# Design review: a minibinder against a bacterial transposase zinc-finger protein

The target is a bacterial protein containing a transposase IS204/IS1001/IS1096/IS1165 zinc-finger domain, and the sequence used here may be just one domain of it. Its binding site combines a short helical stretch near the N-terminus, neighbouring strands and an aromatic-rich loop.

Target sequence: MKNFEEEYNVFQDALEIPKPWYVFHNELAKEENTLHIYIEYQSGAEFSCPNCGKTGCKVHDIQDQDRTWRHLNFWQYKTILHARMPRVKCESCGKIRTVVID

The binder has 79 residues and meets this site with its first two helices.

Starting design: SNRAERLIGQFKFVIDLLEHAREQAKSEEQIRRIAETFKMLLRLLEKERRKIGKMTKKERRELRELSRELRRIIEEMEQ

Folding the sequences together gives this model.
């Protein structure tokens, strides 16, 4: 069973990774000055609709490929977030949309 | 405990990251910025350390030594 406190990772707080996301792995690619941060979401997580803001939207499916973002937070390092992105079905908007990580 | 073992791993990762960042620094401004960033990381690691209720004597000693080492490196950079 995964619990944020049992899966402690200092970059959760340092990069302000919001719930229900958590960091489960980090790697330093020294030759590329790149910090890789891998995040996942808690099983059963609900998300806000990226279009209208309705809370409590449930996961509809998960996209197969990881998305990556550049997060600039540690001086000289490129910080790359890696996540498989869920899509939610918004009952208010009636559409299936990929969630956004703030 | 698993919680203590994870934290030990996080301290070790952060120390390795700091050592690498220090090796790459090209100016006194970069050194100062790195030190500030890693002081923030140290504070977060210490906050987690204080939350752990049970750990073995070996884990407690190792965490104390890692915390001391991380602090020492940061203080060297601030001189």
């Amino acid at each position: 069973m995964k619990n944020f406190e049992e899966e402690y990772n200092v970059f959760q707080d340092a990069l302000e990774i919001p719930k229900p996301w958590y960091v489960f792995h980090n790697e330093l690619a020294k030759e590329e000055n790149t910090l890789h941060i891998y995040i996942e979401y808690q099983s059963g997580a609900e998300f806000s609709c990226p279009n209208c803001g309705k809370t409590g939207c449930k996961v509809h499916d998960i996209q197969d490929q990881d998305r990556t973002w550049r997060h600039l937070n540690f001086w000289q390092y490129k910080t790359i977030l890696h996540a498989r992105m869920p899509r939610v079905k918004c009952e208010s908007c009636g559409k299936i949309r990929t969630v956004v990580i703030d | 405990s698993n919680r203590a073992e994870r934290l030990i791993g996080q301290f070790k990762f952060v120390i390795d990251l700091l050592e690498h960042a220090r090796e790459q620094a090209k100016s006194e401004e970069q050194i100062r910025r790195i030190a500030e960033t890693f002081k923030m990381l140290l504070r977060l690691l210490e906050k987690e350390r204080r939350k752990i209720g049970k750990m073995t004597k070996k884990e407690r000693r190792e965490l104390r030594e890692l915390s001391r080492e991380l602090r020492r490196i940061i203080e060297e950079m601030e001189q």

All structures and outcomes here are model predictions, so experiments might show different effects on binding.

Binder helix 1 runs from target Glu6 and Glu7, past Phe11 and the strand residues Asn26 to Leu28, toward Lys30 and Tyr77. Helix 2 faces target Phe74 and Trp75 in the aromatic loop and continues toward Tyr8, Val10, Asp13 and Ala14. Each round makes one substitution in the baseline, meaning the best binder design so far.

## The aromatic loop and the acidic edge

Round 1 places p.Thr37Leu in helix 2. With this substitution, the binder likely ranks far below the baseline. Binder Thr37 rests against target Phe74, whereas the leucine variant cannot be placed on the target with confidence, so its contacts are unknown. One possible reading is that a larger side chain has too little room beside the aromatic loop. Thr37 stays.

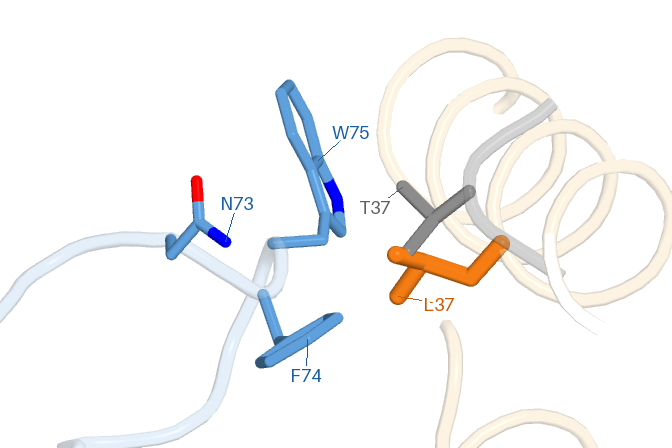
Close-up of p.Thr37Leu laid onto the earlier design's pose, with the old side chain in gray, the new one in orange and target Asn73, Phe74 and Trp75 in blue. The close-ups each come from a single predicted structure, whose polar contacts are dashed; a bond that most other predictions lack is treated as absent in the text.

Round 2 moves to helix 1 with p.Arg6Leu. This variant's predicted binding underperforms the baseline. Binder Arg6 donates a hydrogen bond to the backbone of target Glu6 and lies along target Glu7, forming a salt bridge with it. Leucine has neither a charge nor a side-chain donor, and it only grazes Glu7. Farther along the helix, binder His20 loses its hydrogen bond to the backbone of target Lys30. The setback may therefore involve more than the local loss of polar contacts. Arg6 is retained.

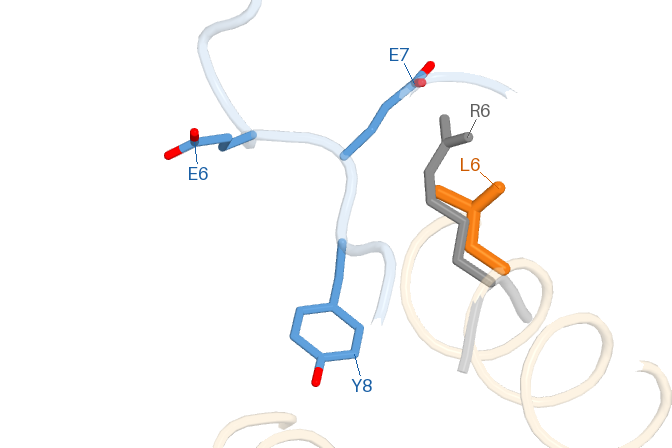
Close-up of p.Arg6Leu with target Glu6, Glu7 and Tyr8.

Round 3 introduces p.Arg33Glu in helix 2. For this binder, the modelled association with the target is favored over the baseline. Binder Arg33 makes only glancing contact with target Trp75, while Glu33 forms a hydrogen bond to it. A carboxylate can accept a hydrogen bond from the indole NH of tryptophan, which an arginine side chain cannot, and this plausibly contributes to the gain. Binder Gln24 also comes to rest against Trp75. The substitution becomes part of the baseline.

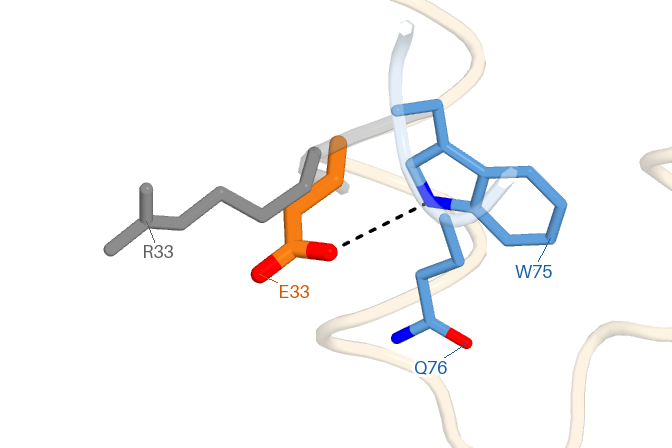
Close-up of p.Arg33Glu with target Trp75 and Gln76.

Round 4 applies p.Thr37Leu to the design that now carries Glu33. With it, the binder is predicted to rank far below the baseline. The threonine's contact with target Phe74 again gives way to a complex with no reliable arrangement. The new hydrogen bond one helical turn away does not rescue leucine, which suggests that the difficulty belongs to position 37 itself.

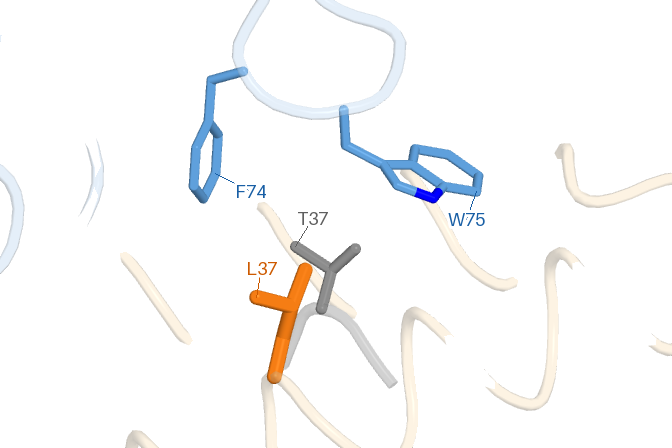
Close-up of p.Thr37Leu with target Phe74 and Trp75.

Round 5 tests p.Gln30Ile near the start of helix 2. The variant's computed binding falls far short of the baseline. Binder Gln30 only brushes target Trp75 and Gln76, yet with isoleucine there is no dependable model of the complex. Such light contacts do not explain so large a loss. A rigid, β-branched hydrophobe may fit beside the loop less easily than a flexible polar side chain, but that is conjecture. Gln30 remains.

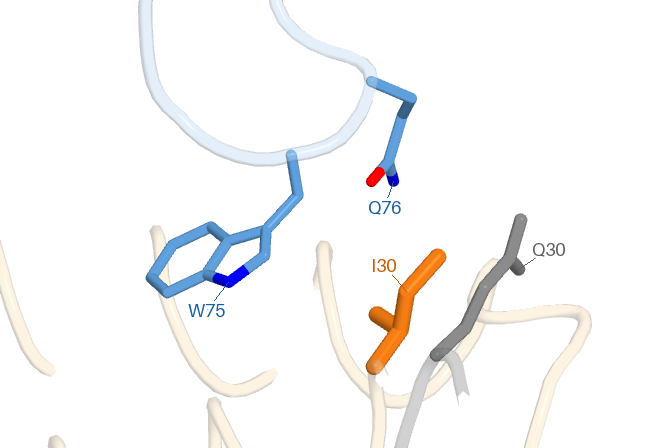
Close-up of p.Gln30Ile with target Trp75 and Gln76.

## The strand surface

Round 6 makes p.Phe13Ser in the middle of helix 1. For the binder carrying it, predicted association is strongly disfavored relative to the baseline. The ring of binder Phe13 covers a patch formed by target Phe11, Asn26, Glu27, Leu28 and Leu35, bridging the helical and strand parts of the site. Serine makes a hydrogen bond to Asn26 but gives up that packing. The polar contact apparently cannot compensate for uncovering a largely hydrophobic surface, and the variant is set aside.

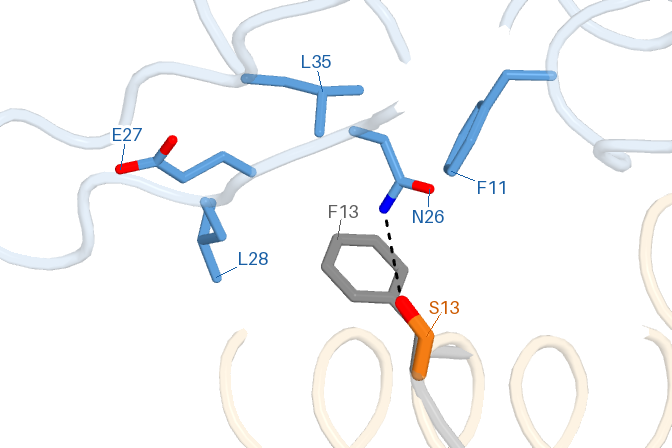
Close-up of p.Phe13Ser with target Phe11, Asn26, Glu27, Leu28 and Leu35.

Round 7 tries p.Phe13Asn. With asparagine here, the binder likely ranks far below the baseline. In place of the ring's broad coverage, binder Asn13 just reaches target Phe11 and Asn26. Elsewhere, binder Ala21 gains a backbone hydrogen bond to target Gln76, and binder Thr37 meets target Trp75. However, binder Arg6 loses its salt bridge to target Glu7, and binder Gln24 and Phe38 lose their packing against target Trp75 and Phe74, respectively. Together with serine, this suggests that short polar side chains suit the patch poorly. Phe13 is kept.

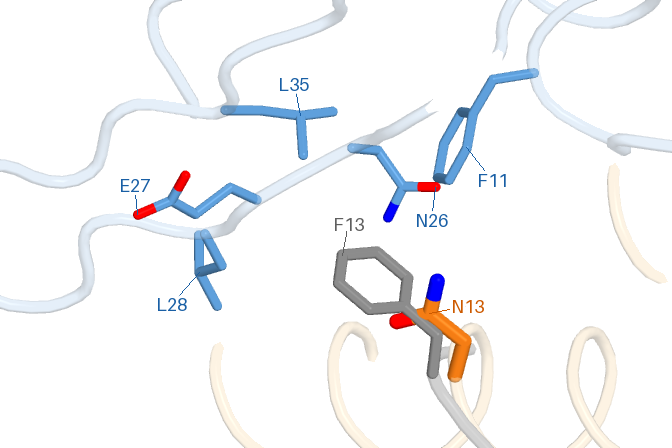
Close-up of p.Phe13Asn with target Phe11, Asn26, Glu27, Leu28 and Leu35.

## Packing around the target's aromatic residues

Round 8 brings p.Ile34Ala into helix 2. For this variant, association with the target is expected to be favored over the baseline. Both isoleucine and alanine sit against target Trp75, so the informative changes are in the surroundings. Binder Ala25 now contacts Trp75, and binder Gln30 gains a backbone hydrogen bond to it. Binder Gln24 leaves the tryptophan for target Asn33. The smaller side chain probably lets the bulky indole settle more closely between the binder helices, so removing hydrophobic bulk can improve a fit. Ala34 joins Glu33 in the baseline.

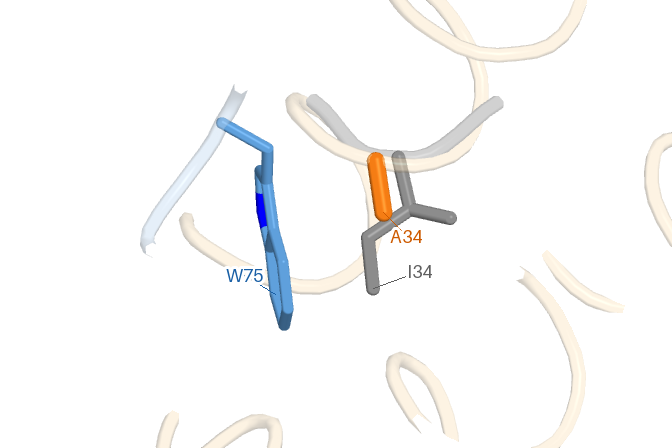
Close-up of p.Ile34Ala with target Trp75.

Round 9 examines p.Leu41Ile, farther along helix 2. With this substitution, the binder is predicted to rank alongside the baseline. In the current complex, binder Leu41 touches target Val10, Phe11 and Phe74. Isoleucine keeps Val10 and Phe74 but loses Phe11. The isomers offer the same hydrophobic volume with different branching, and the remaining contacts seem sufficient. A tie does not replace the baseline, so Leu41 stays.

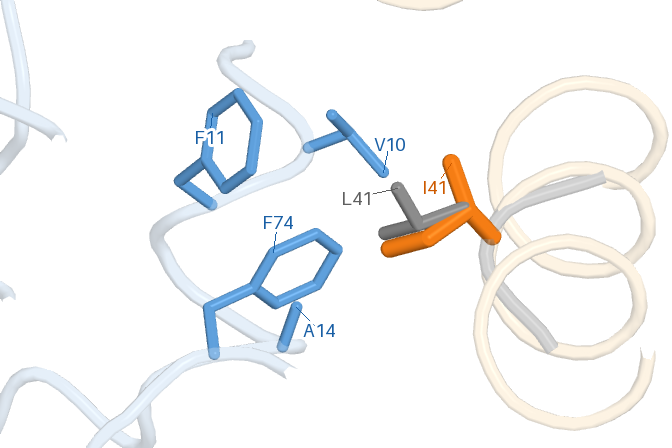
Close-up of p.Leu41Ile with target Val10, Phe11, Ala14 and Phe74.

Round 10 puts p.Leu17Met in helix 1. The variant's modelled binding parallels the baseline. Binder Leu17 nestles among target Phe11, Leu28, Phe74 and Tyr77, with a backbone hydrogen bond to Tyr77. Methionine exchanges Phe11 for target Leu35 and preserves the rest. Binder Leu44 also gains a backbone hydrogen bond to target Tyr8, while binder Gln24 parts from target Asn33. A flexible hydrophobe appears to fill this space about as well as leucine, which is retained.

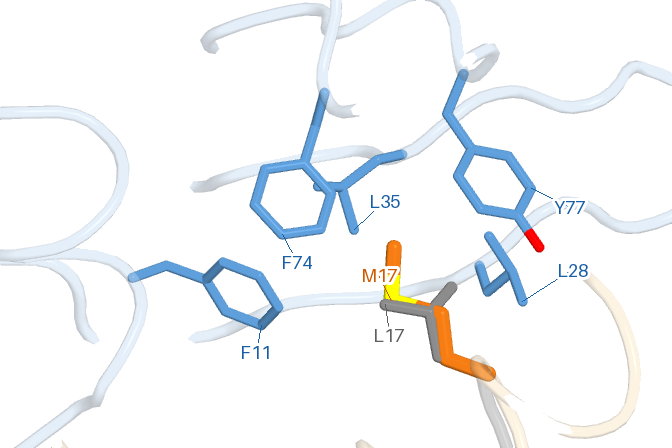
Close-up of p.Leu17Met with target Phe11, Leu28, Leu35, Phe74 and Tyr77.

## Polar contacts and the centre of the site

Round 11 shortens a helix 1 side chain through p.Gln10Asn. For this binder, computed association is on par with the baseline. Binder Gln10 forms hydrogen bonds to the backbone of target Tyr8 and Val10 and lies against Tyr8 and Asn9. Asparagine loses only the Asn9 contact. Since the shorter amide still reaches the backbone, its hydrogen bonding may matter more than its exact length. The baseline keeps Gln10.

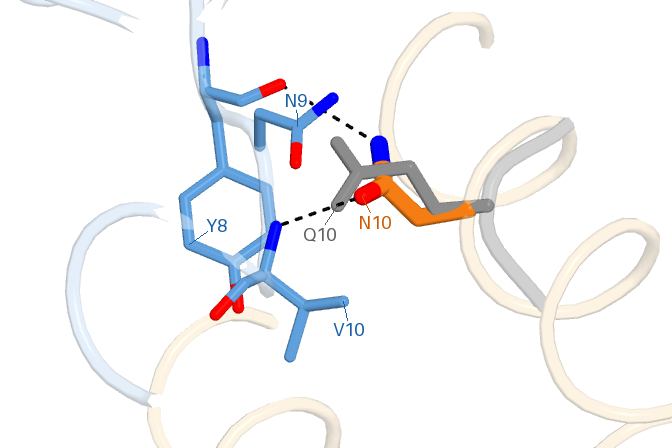
Close-up of p.Gln10Asn with target Tyr8, Asn9 and Val10.

Round 12 reverses a charge on helix 1 with p.Asp16Lys. The resulting binder likely ranks level with the baseline. Binder Asp16 forms a salt bridge with target Lys30, whereas lysine makes only marginal contact with it. Salt bridges at an interface rim often contribute little because water competes for both partners, and a long lysine can turn away from a like charge. Either could account for the tolerance. Asp16 remains.

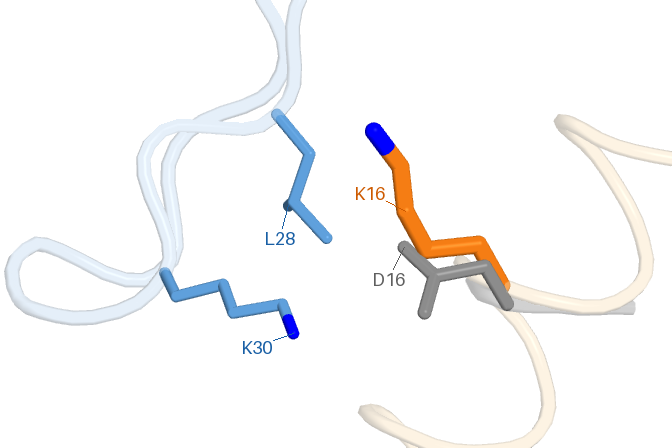
Close-up of p.Asp16Lys with target Leu28 and Lys30.

Round 13 returns to helix 2 with p.Thr37Ser. This variant's predicted binding matches the baseline. Serine lies against target Phe74 just as threonine does, so the extra methyl group seems dispensable. Set beside the leucine results, this points to a preference for a small residue, although size and the hydroxyl group are not tested separately. Thr37 is carried forward.

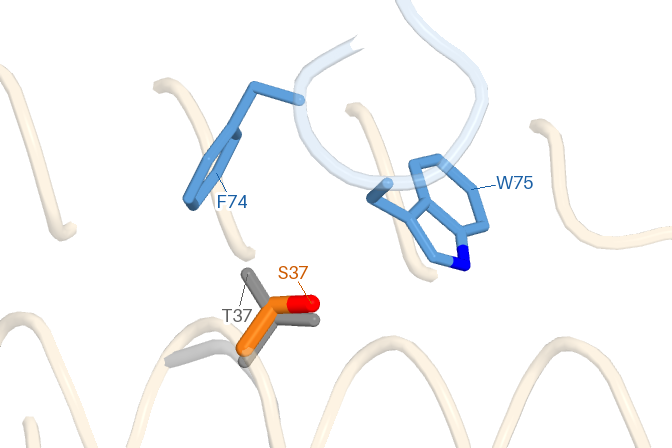
Close-up of p.Thr37Ser with target Phe74 and Trp75.

Round 14 tests p.Phe13Met in helix 1. For the binder carrying it, modelled association is comparable to the baseline. Of the patch beneath the phenylalanine ring, methionine retains only target Phe11. Binder Leu17 also loses target Phe11 and Phe74, and binder His20 loses its hydrogen bond to the target Lys30 backbone. In return, binder Thr37 contacts target Trp75, and binder Leu44 gains a backbone hydrogen bond to target Tyr8.

These contacts do not readily explain a tie. The contrast with serine and asparagine suggests that a sizeable nonpolar side chain matters more than aromaticity, with the caveat that those variants lack Ala34. Phe13 stays.

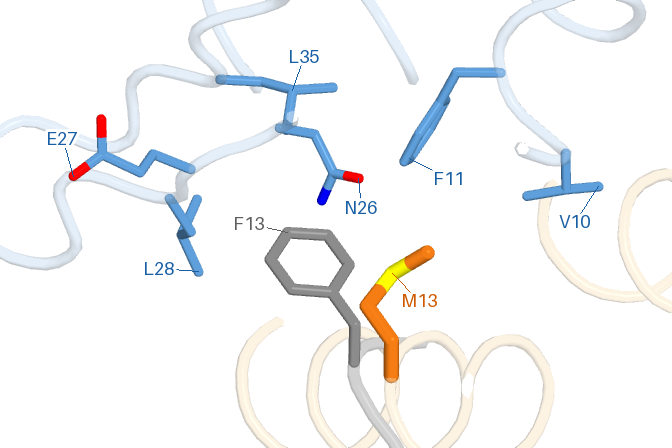
Close-up of p.Phe13Met with target Val10, Phe11, Asn26, Glu27, Leu28 and Leu35.

## The charged rim and the target's N-terminal segment

Round 15 lengthens an acidic side chain on helix 1 through p.Asp16Glu. With it, the binder is expected to rank alongside the baseline. Glutamate preserves the salt bridge to target Lys30 and adds packing against that residue. The added contact brings no evident benefit, consistent with the position's tolerance of lysine. The substitution is not adopted.

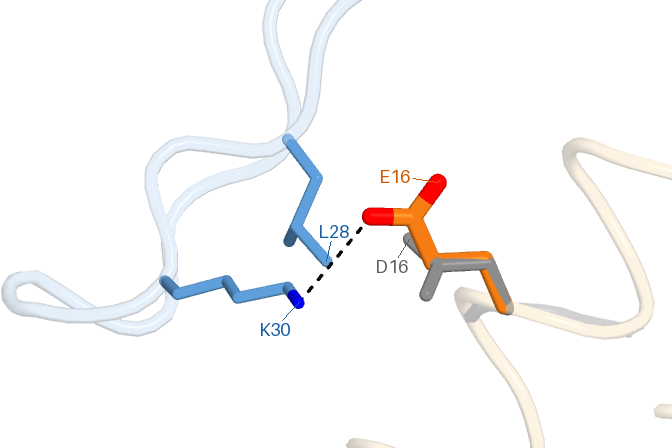
Close-up of p.Asp16Glu with target Leu28 and Lys30.

Round 16 introduces p.Arg6Glu early in helix 1. The variant's computed binding parallels the baseline. The arginine's hydrogen bond to the target Glu6 backbone and its salt bridge to target Glu7 disappear, leaving faint contact with target Glu7 and Tyr8. Those polar interactions thus appear dispensable in this design, and their loss cannot by itself explain the leucine result in round 2. That variant comes from an earlier baseline and also loses a binder His20 hydrogen bond, and either difference might matter. Arg6 is kept.

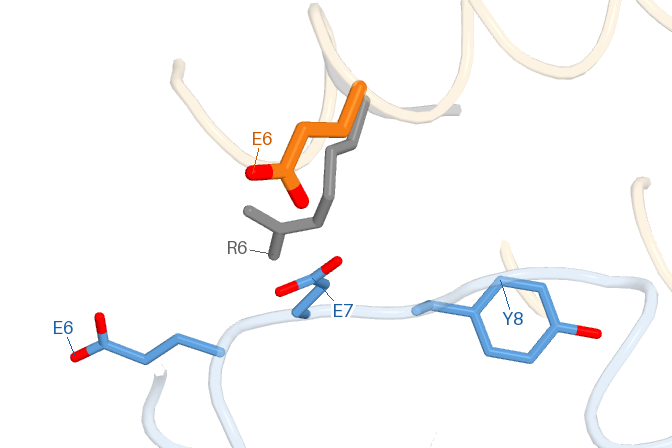
Close-up of p.Arg6Glu with target Glu6, Glu7 and Tyr8.

Round 17 removes a helix 2 side chain with p.Leu44Gly. For this binder, predicted association is on par with the baseline. Binder Leu44 covers target Val10, Asp13 and Ala14. Glycine gives up that packing and makes a backbone hydrogen bond to target Tyr8, while binder Arg6 loses its salt bridge to target Glu7. The contacts leave the tie largely unexplained, especially as glycine usually destabilizes helices, but this end of the interface may contribute relatively little. Leu44 remains.

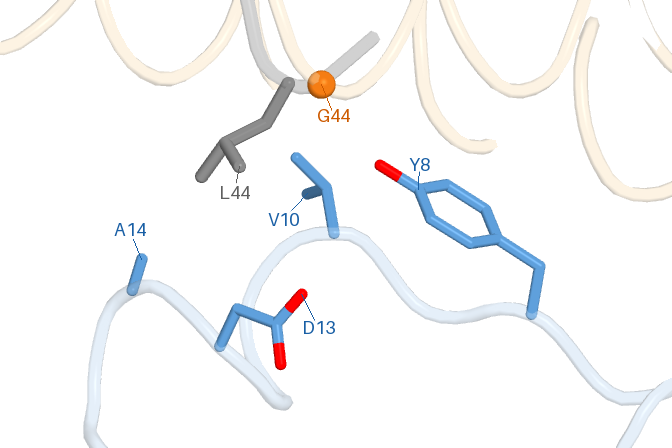
Close-up of p.Leu44Gly with target Tyr8, Val10, Asp13 and Ala14.

## The interface as a whole

The best design overall is the round 8 variant, p.Arg33Glu + p.Ile34Ala. It ranks far above the starting design in predicted binding, and its interface is modelled with confidence.

Final design: SNRAERLIGQFKFVIDLLEHAREQAKSEEQIREAAETFKMLLRLLEKERRKIGKMTKKERRELRELSRELRRIIEEMEQ

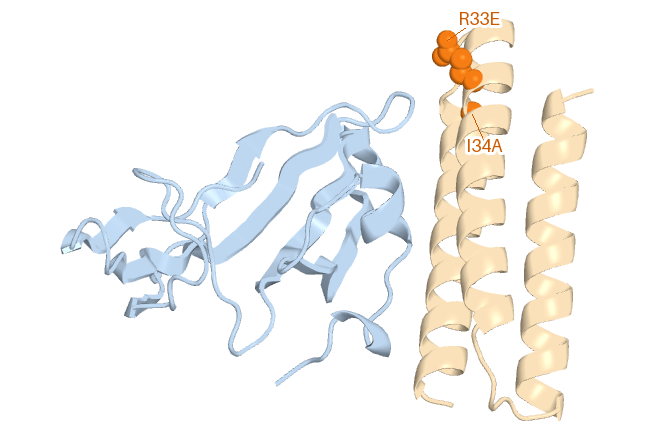
The whole final complex, with the target in pale blue, the binder in pale orange and the side chains changed by p.Arg33Glu + p.Ile34Ala as orange spheres.

The predictions favor a binder that leaves room for the target's aromatic loop. Beside target Phe74 and Trp75, that means alanine over isoleucine at binder position 34, threonine or serine at 37, glutamine at 30, and glutamate over arginine at 33.

They also favor hydrophobic cover across the centre of the site, around target Phe11, Leu28 and Phe74. Phenylalanine or methionine serves at binder position 13, leucine or methionine at 17, and leucine or isoleucine at 41. Either amide side chain at position 10 reaches the target backbone. Binder His20 forms hydrogen bonds to target Lys30 and Tyr77, but no variant tests it directly.

Binder positions 16 and 44 look permissive, and position 6 gives mixed results. Each tolerated substitution is assessed alone, so combinations may behave differently. The choices that the predictions most clearly disfavor are leucine at 37, isoleucine at 30 and a short polar residue at 13, with a smaller penalty for leucine at 6.